The surface we are looking at is a largely hydrophobic patch, formed by helices and edged by loops, on an HTH arsR-type domain-containing protein from an unclassified Chitinophaga. An 81-residue helical minibinder covers it.

Here is the target: MRQPDPFQAIADPGRREILFLLSKEKLSMNALAENFDISRPAVSKHVKILYEAGLIMITEQGRERYCELSAGI

And here is the starting binder: SVEELEKEIEELLKELDPPEAQIARAVARALLRRYGDPLSERSLKKIRNAIKFLVNVFKNNKDPEVISKKLDAKAEEFRSQ

Structure prediction before any mutation:
Amino acid sequence: MRQPDPFQAIADPGRREILFLLSKEKLSMNALAENFDISRPAVSKHVKILYEAGLIMITEQGRERYCELSAGI
Amino acid sequence: SVEELEKEIEELLKELDPPEAQIARAVARALLRRYGDPLSERSLKKIRNAIKFLVNVFKNNKDPEVISKKLDAKAEEFRSQ
Repeated sequence: MRQPDPFQAIADPGRREILFLLSKEKLSMNALAENFDISRPAVSKHVKILYEAGLIMITEQGRERYCELSAGI
Repeated sequence: SVEELEKEIEELLKELDPPEAQIARAVARALLRRYGDPLSERSLKKIRNAIKFLVNVFKNNKDPEVISKKLDAKAEEFRSQ
């Protein structure tokens, strides 16, 4: 199955900033999006790329979807 | 072994500022997850060299655009090995 390569996923500076924010705490999609000037659908697209590359996990908690760095192996 | 590789990786990450180290650690985990079944000496070497490259890119470059270009080039090279 072809998935985004981790290097391709982190090549974008915006995606690197997302990972930096998540290194400090898990954040909901809304909280994460508030750190950027781009639209929420654009942030969601970045998150999907990071998720498919295996760099983040997404969990549902109530109505919110939370993002966090992937735990170890 | 995976433990030996993880020890080597953590040593390499000491060269980086914390944000970059955490990104590189996440990349290492993703590579192990993707290539660690079945795990082989060839796979371990590939992962180790990839992380060495990533560490060098972060250590030697601070311009986000230069970093992006180097990572894009590596992504093409890594997939075509």

The binder's second helix lies across target P6, I10, L19 and F20. Its third and fourth helices gather around target F7 and reach over to target R16. Every structure and outcome you will meet is a model's prediction, untested by experiment. Each design makes substitutions in the best binder so far, which I call the incumbent.

## Design 1: I23Y

We begin in helix 2 with I23Y, replacing an isoleucine that rests against target I10, R16 and L19. Predicted affinity worsens. The tyrosine touches target L19 and F20 but gives up I10 and R16, which suggests that the larger ring cannot settle where isoleucine does.

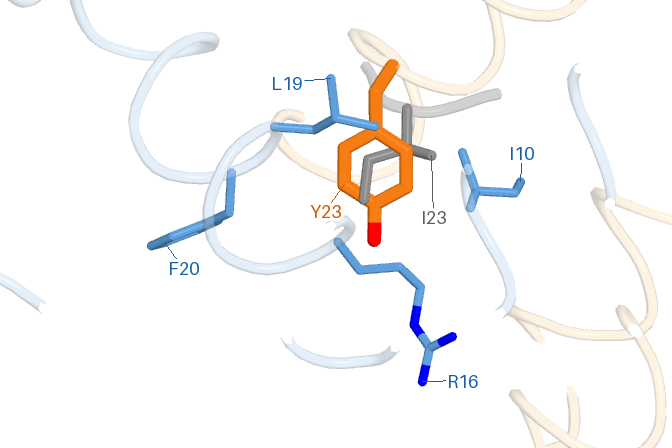
I23Y beside target I10, R16, L19 and F20, with the old side chain gray, the new one orange and target residues blue. The close-ups each come from a single predicted structure, whose polar contacts are dashed; only those that persist from model to model count as bonds in the text.

## Design 2: R34A and I67R

Binder R34, in helix 2, hydrogen-bonds to the backbone of target P4, while I67, in helix 4, leans on target R16. Swapping in R34A and I67R is expected to leave the binder about as good as before. The alanine has no steady target contact and the new arginine only grazes R16, so neither original contact seems essential here. The incumbent stays.

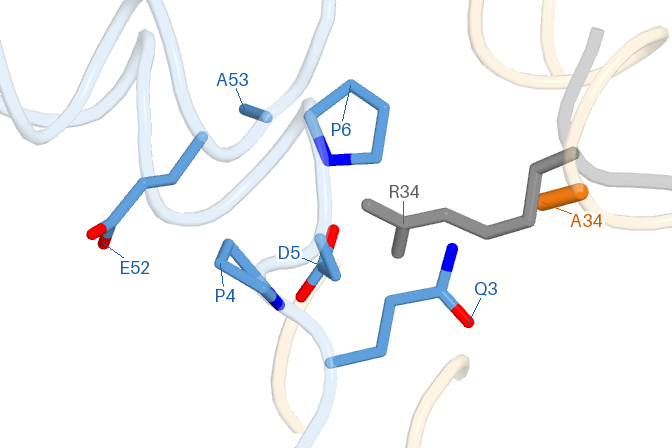
R34A near target Q3, P4, D5 and P6.

## Design 3: I67V

Now I67V alone shortens that same isoleucine against target R16. In silico, affinity should hardly change. Valine keeps the contact, so the extra carbon apparently adds little. We keep the starting binder.

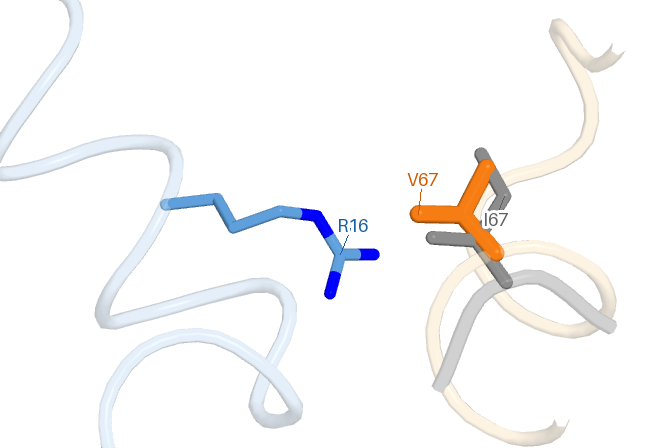
I67V next to target R16.

## Design 4: R79K

Further along helix 4, R79K replaces an arginine that just brushes target D5 and Q8. Following this substitution, the modelled binding is about as strong as before. Lysine makes no lasting target contact, but there is probably little to lose, and the incumbent holds.

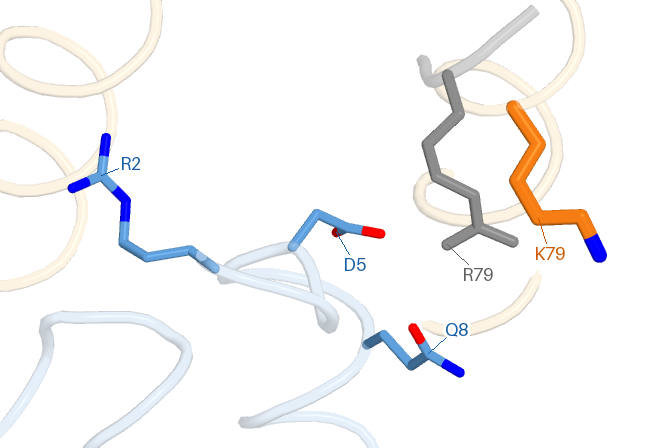
R79K with target R2, D5 and Q8.

## Design 5: E6A

Over in helix 1, E6A removes a glutamate that scarcely reaches target I73. This leaves predicted affinity essentially as it is. The alanine does settle against I73, but a small contact at the end of a target loop may be worth little. It is not carried forward.

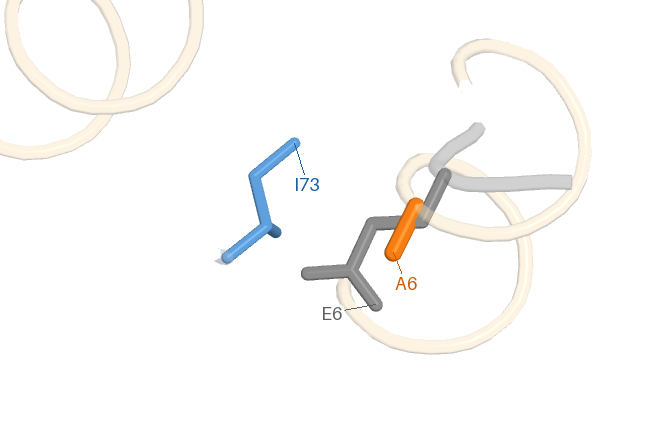
E6A beside target I73.

## Design 6: F78Y

F78Y adds a hydroxyl to a helix 4 ring that lies against target F7. Here computed binding stays roughly steady. The tyrosine rests on target D5 instead, perhaps trading one contact for another of similar value. The starting binder remains the incumbent.

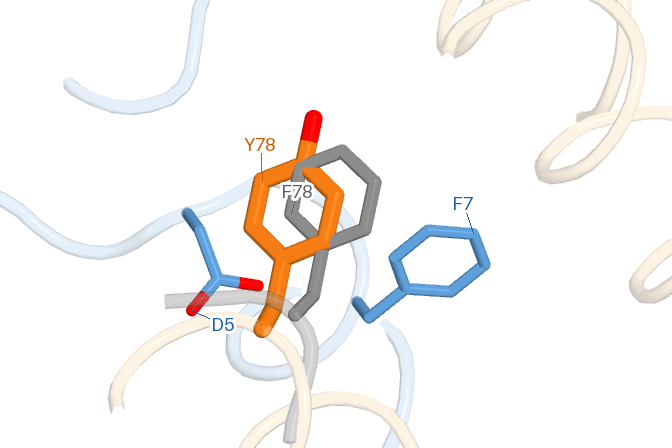
F78Y with target D5 and F7.

## Design 7: Q22K and A50G

Q22K changes a helix 2 glutamine touching target S23, and A50G removes a helix 3 methyl group touching target F7. Predicted affinity improves, and this design becomes the incumbent.

The lysine keeps the contact with target S23 and adds a hydrogen bond to its backbone. Around target F7, the glycine hardly touches, binder L54 drops away and binder L31 comes in. Binder R34 also gains a hydrogen bond to the backbone of target Q3. The new bonds or the repacking could explain the gain, so we cannot credit either substitution alone.

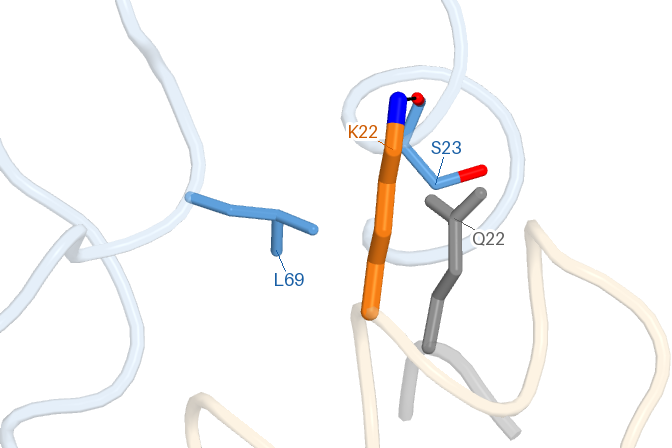
Q22K near target S23 and L69.

## Design 8: A26E and A75E

Binder A26, in helix 2, skims target G54, L55 and S70, and A75, in helix 4, sits against target F7 and Q8. Swapping in A26E and A75E is predicted to make a far weaker binder. E26 reaches target L69, while E75 leaves target F7 and lies close to target D5. Repulsion between those like charges is a plausible cause, though binder K22 and R29 also lose hydrogen bonds to the target backbone.

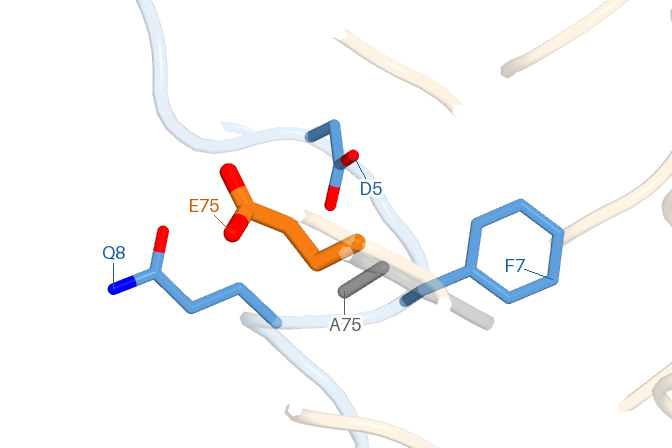
A75E among target D5, F7 and Q8.

## Design 9: K22Y and P64I

K22Y replaces the lysine bonded to target S23, and P64I replaces a helix 4 proline whose backbone hydrogen-bonds to target R16. In the model, the pair should lower affinity. Tyrosine still touches S23 and isoleucine meets target P13, but both hydrogen bonds are gone. Packing alone seems not to make up for them.

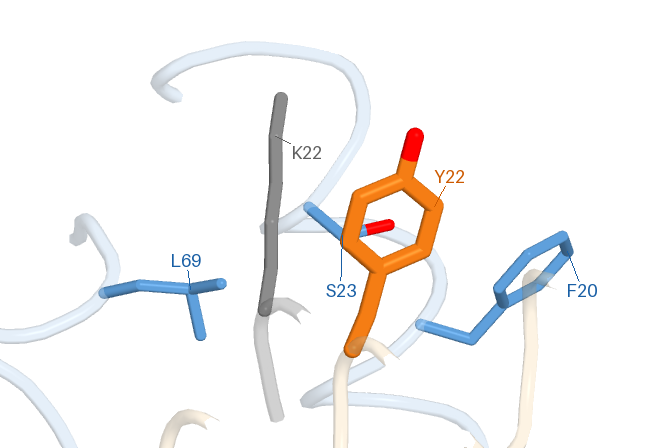
K22Y with target F20, S23 and L69.

## Design 10: R29N and D72A

Binder R29, in helix 2, touches target A71 and G72 and bonds to the A71 backbone. Binder D72, in helix 4, only grazes target A11. After R29N and D72A, the binder is expected to hold about as tightly as before. Asparagine bonds to the backbones of target A71 and I73, apparently a fair substitute along this loop, and the alanine remains marginal. Neither is kept.

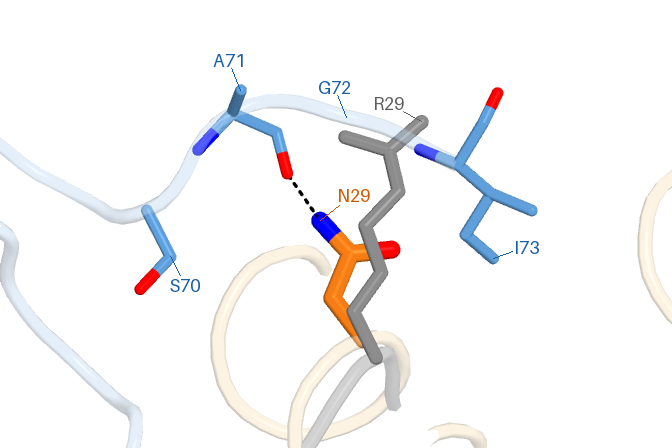
R29N along target S70, A71, G72 and I73.

## Design 11: A30L and A75V

A30L enlarges a helix 2 alanine nestled against target P6 and G54, and A75V enlarges the one on target F7 and Q8. Together they weaken predicted affinity. Yet both touch more of the target, leucine adding A53 and L55, and valine adding D5. Meanwhile binder V27 loses target L55 and binder L31 loses target F7, so the added bulk may be displacing its neighbours.

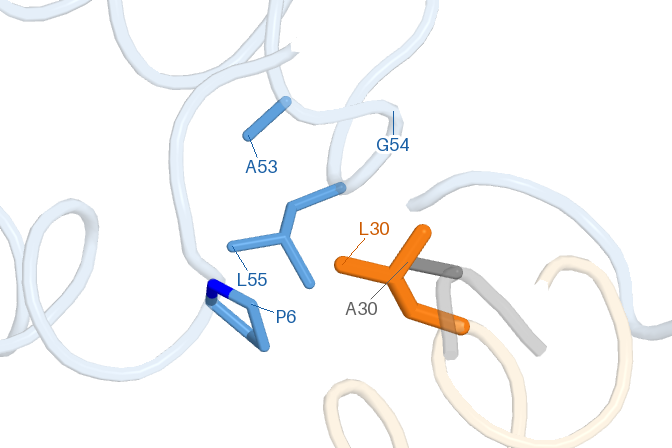
A30L against target P6, A53, G54 and L55.

## Design 12: A26I and I67P

A26I replaces the alanine skimming target G54, L55 and S70, and I67P replaces the isoleucine on target R16. Here computed binding falls. The new isoleucine meets target L55 and L69, but binder R29 loses target A71. The proline scarcely reaches R16, and neighbouring binder S68 loses its hydrogen bond to that arginine. Proline may distort helix 4, though either substitution could be responsible.

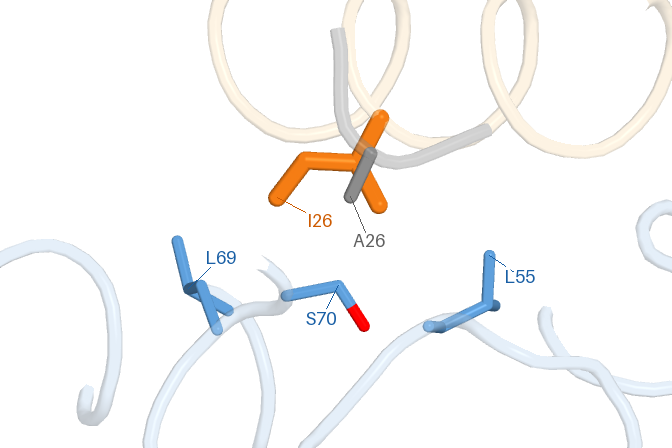
A26I near target L55, L69 and S70.

## Design 13: L71F

In the incumbent, the helix 4 residue L71 rests on target I10 and A11, and L71F puts an aromatic ring there. Predicted affinity improves, giving us a new incumbent.

Phenylalanine keeps both contacts and extends to target F7 and R16. Binder F53 also regains target F7, although binder R34 and L54 give up some contacts. With only one substitution, the credit is clear. The likely reason is that a broad, flat ring fills this hydrophobic stretch more completely than leucine.

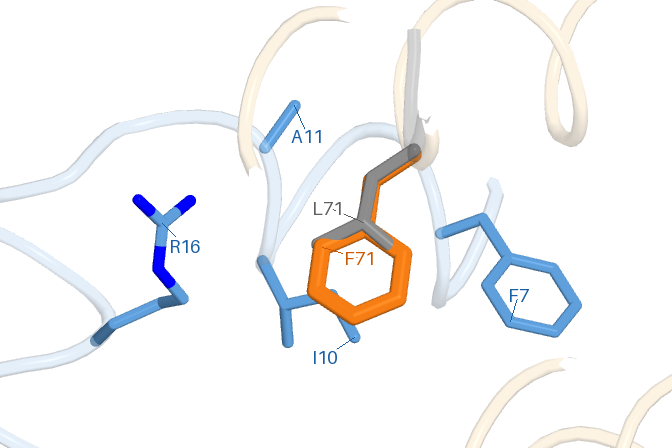
L71F among target F7, I10, A11 and R16.

## Design 14: A30N

We return to the alanine against target P6 and G54. Swapping in A30N is expected to leave a much weaker binder. The asparagine hydrogen-bonds to the backbone of target A53 but loses G54, and binder I23, V27 and R29 each lose a contact. As with leucine, a larger side chain here probably unseats helix 2, at a cost the new bond cannot repay.

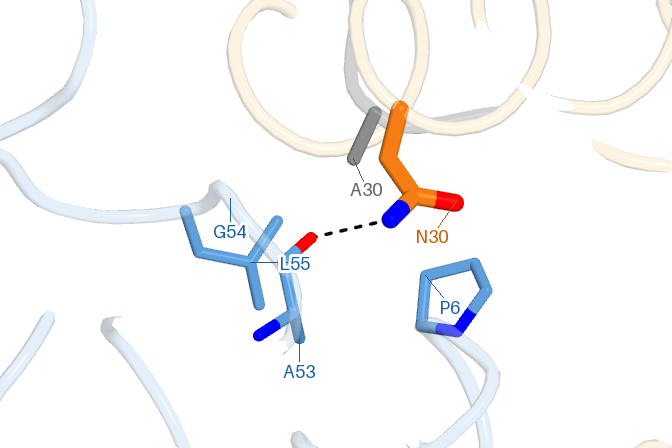
A30N beside target P6, A53, G54 and L55.

## Design 15: R34A and F78W

Binder R34 now bonds to the backbone of target Q3, and binder F78 lies on target F7. In silico, R34A with F78W should reduce affinity. The alanine touches target P4 without a hydrogen bond, tryptophan stays on F7, and binder Y35 loses its bond to target D5. The lost bonds may matter, but R34A is tolerated in design 2, so the bulkier ring is also a suspect.

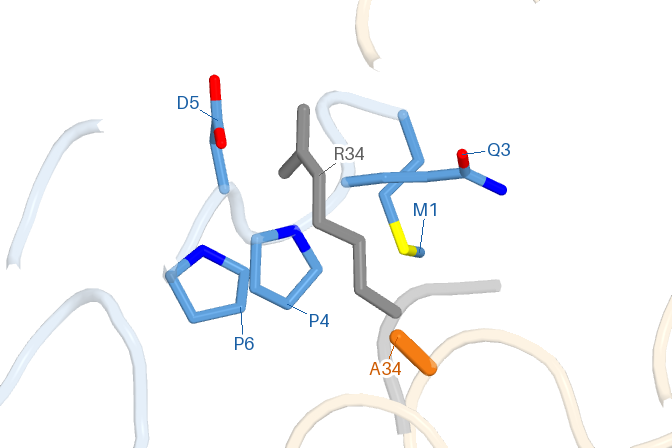
R34A near target M1, Q3, P4, D5 and P6.

## Design 16: A75S and F78W

This time F78W comes with A75S. Both original residues touch target F7, and the alanine also touches target Q8. Following these substitutions, the modelled binder holds more weakly. Those contacts survive, and serine adds a hydrogen bond to target D5. Binder R79 trades its bond to target Q8 for a salt bridge with D5, which loses binder Y35. These exchanges do not clearly explain the decline.

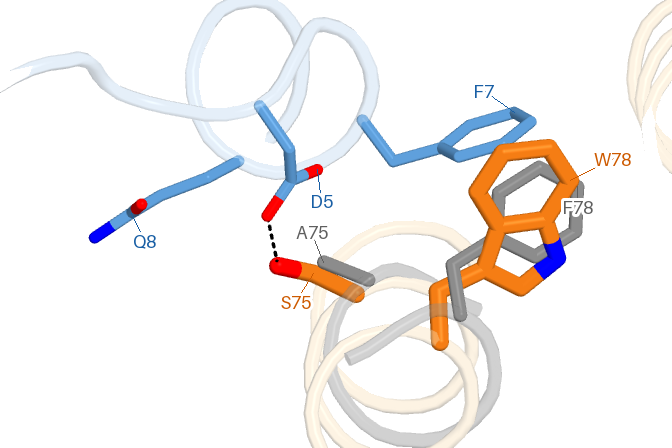
A75S and F78W with target D5, F7 and Q8.

## Design 17: K22M and I23V

K22M replaces the lysine bonded to target S23, and I23V trims the isoleucine now lying on target L19 and F20. The pair weakens predicted affinity. Valine keeps both partners, while methionine touches target S23 and L69 but cannot supply lysine's hydrogen bond. That loss echoes design 9 and may be the cause, though the smaller valine could contribute.

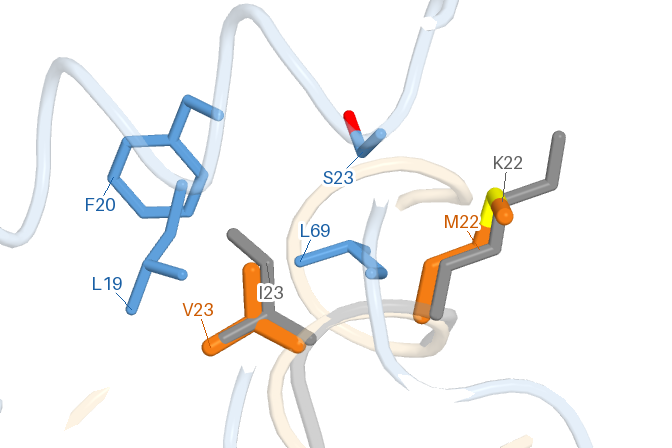
K22M and I23V beside target L19, F20, S23 and L69.

## Design 18: V27W and F53L

V27W enlarges a helix 2 valine seated on target I10 and L55, and F53L replaces a helix 3 ring on target F7. Here computed binding drops sharply. Tryptophan adds target P6 and F7 to its contacts, but leucine has no steady hold on the target. Binder P19 and A75 lose contacts, and K22 loses its hydrogen bond. The tryptophan may wedge the interface out of position just as F7 loses an aromatic partner.

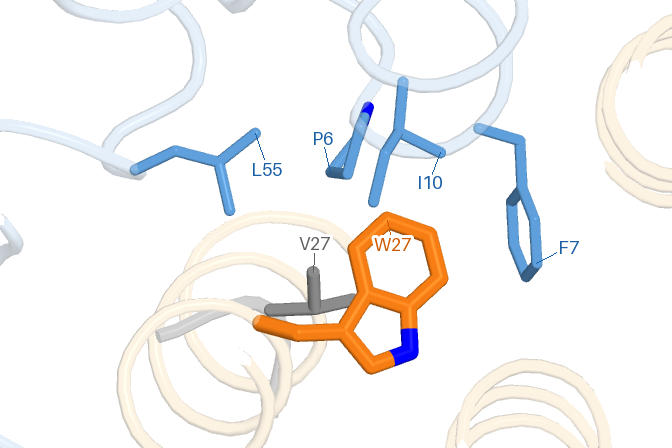
V27W among target P6, F7, I10 and L55.

## What this target wants

The best binder overall is design 13, which carries Q22K, A50G and L71F. It is predicted to bind far better than the starting binder, and its interface is modelled with confidence.

Here is its sequence: SVEELEKEIEELLKELDPPEAKIARAVARALLRRYGDPLSERSLKKIRNGIKFLVNVFKNNKDPEVISKKFDAKAEEFRSQ

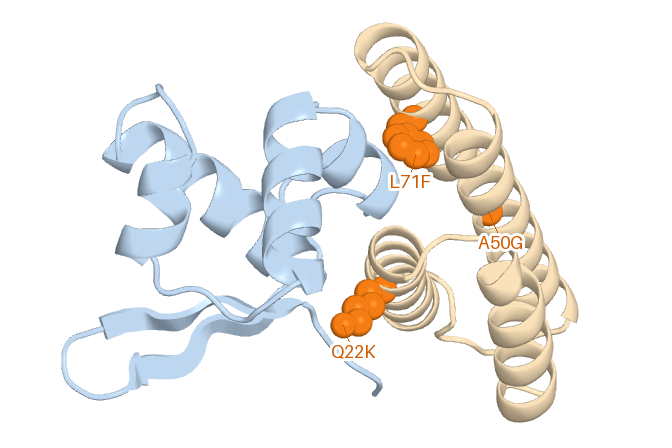
The whole final complex, with the target pale blue, the binder pale orange and side chains that differ from the start as orange spheres.

The predictions favor a close hydrophobic fit around target F7 and I10. The clearest preference is for phenylalanine at binder position 71, spanning target F7, I10, A11 and R16. Binder L31, F53, A75 and F78 help enclose F7, while medium-sized aliphatic residues, binder V27 and I23, cover target I10, L55, L19 and F20.

Around that core, they favor hydrogen bonds. Lysine at binder position 22 reaches the backbone of target S23, although its benefit is never isolated. The backbone of binder P64 holds target R16, as does binder S68, and binder R34, Y35 and R79 bond to target Q3, D5 and Q8, respectively. There appears to be some freedom at binder positions 6, 29, 67 and 72.

Finally, the predictions favor keeping alanine at binder position 30 and avoiding tyrosine at 23. Less certainly, because the evidence comes from paired substitutions, they favor alanine at 26 and 75 and argue against tryptophan at 27 or 78, proline at 67, and a negative charge beside target D5. On this surface, a larger side chain that gains contacts of its own often costs its neighbours theirs, so judge each substitution by the whole interface.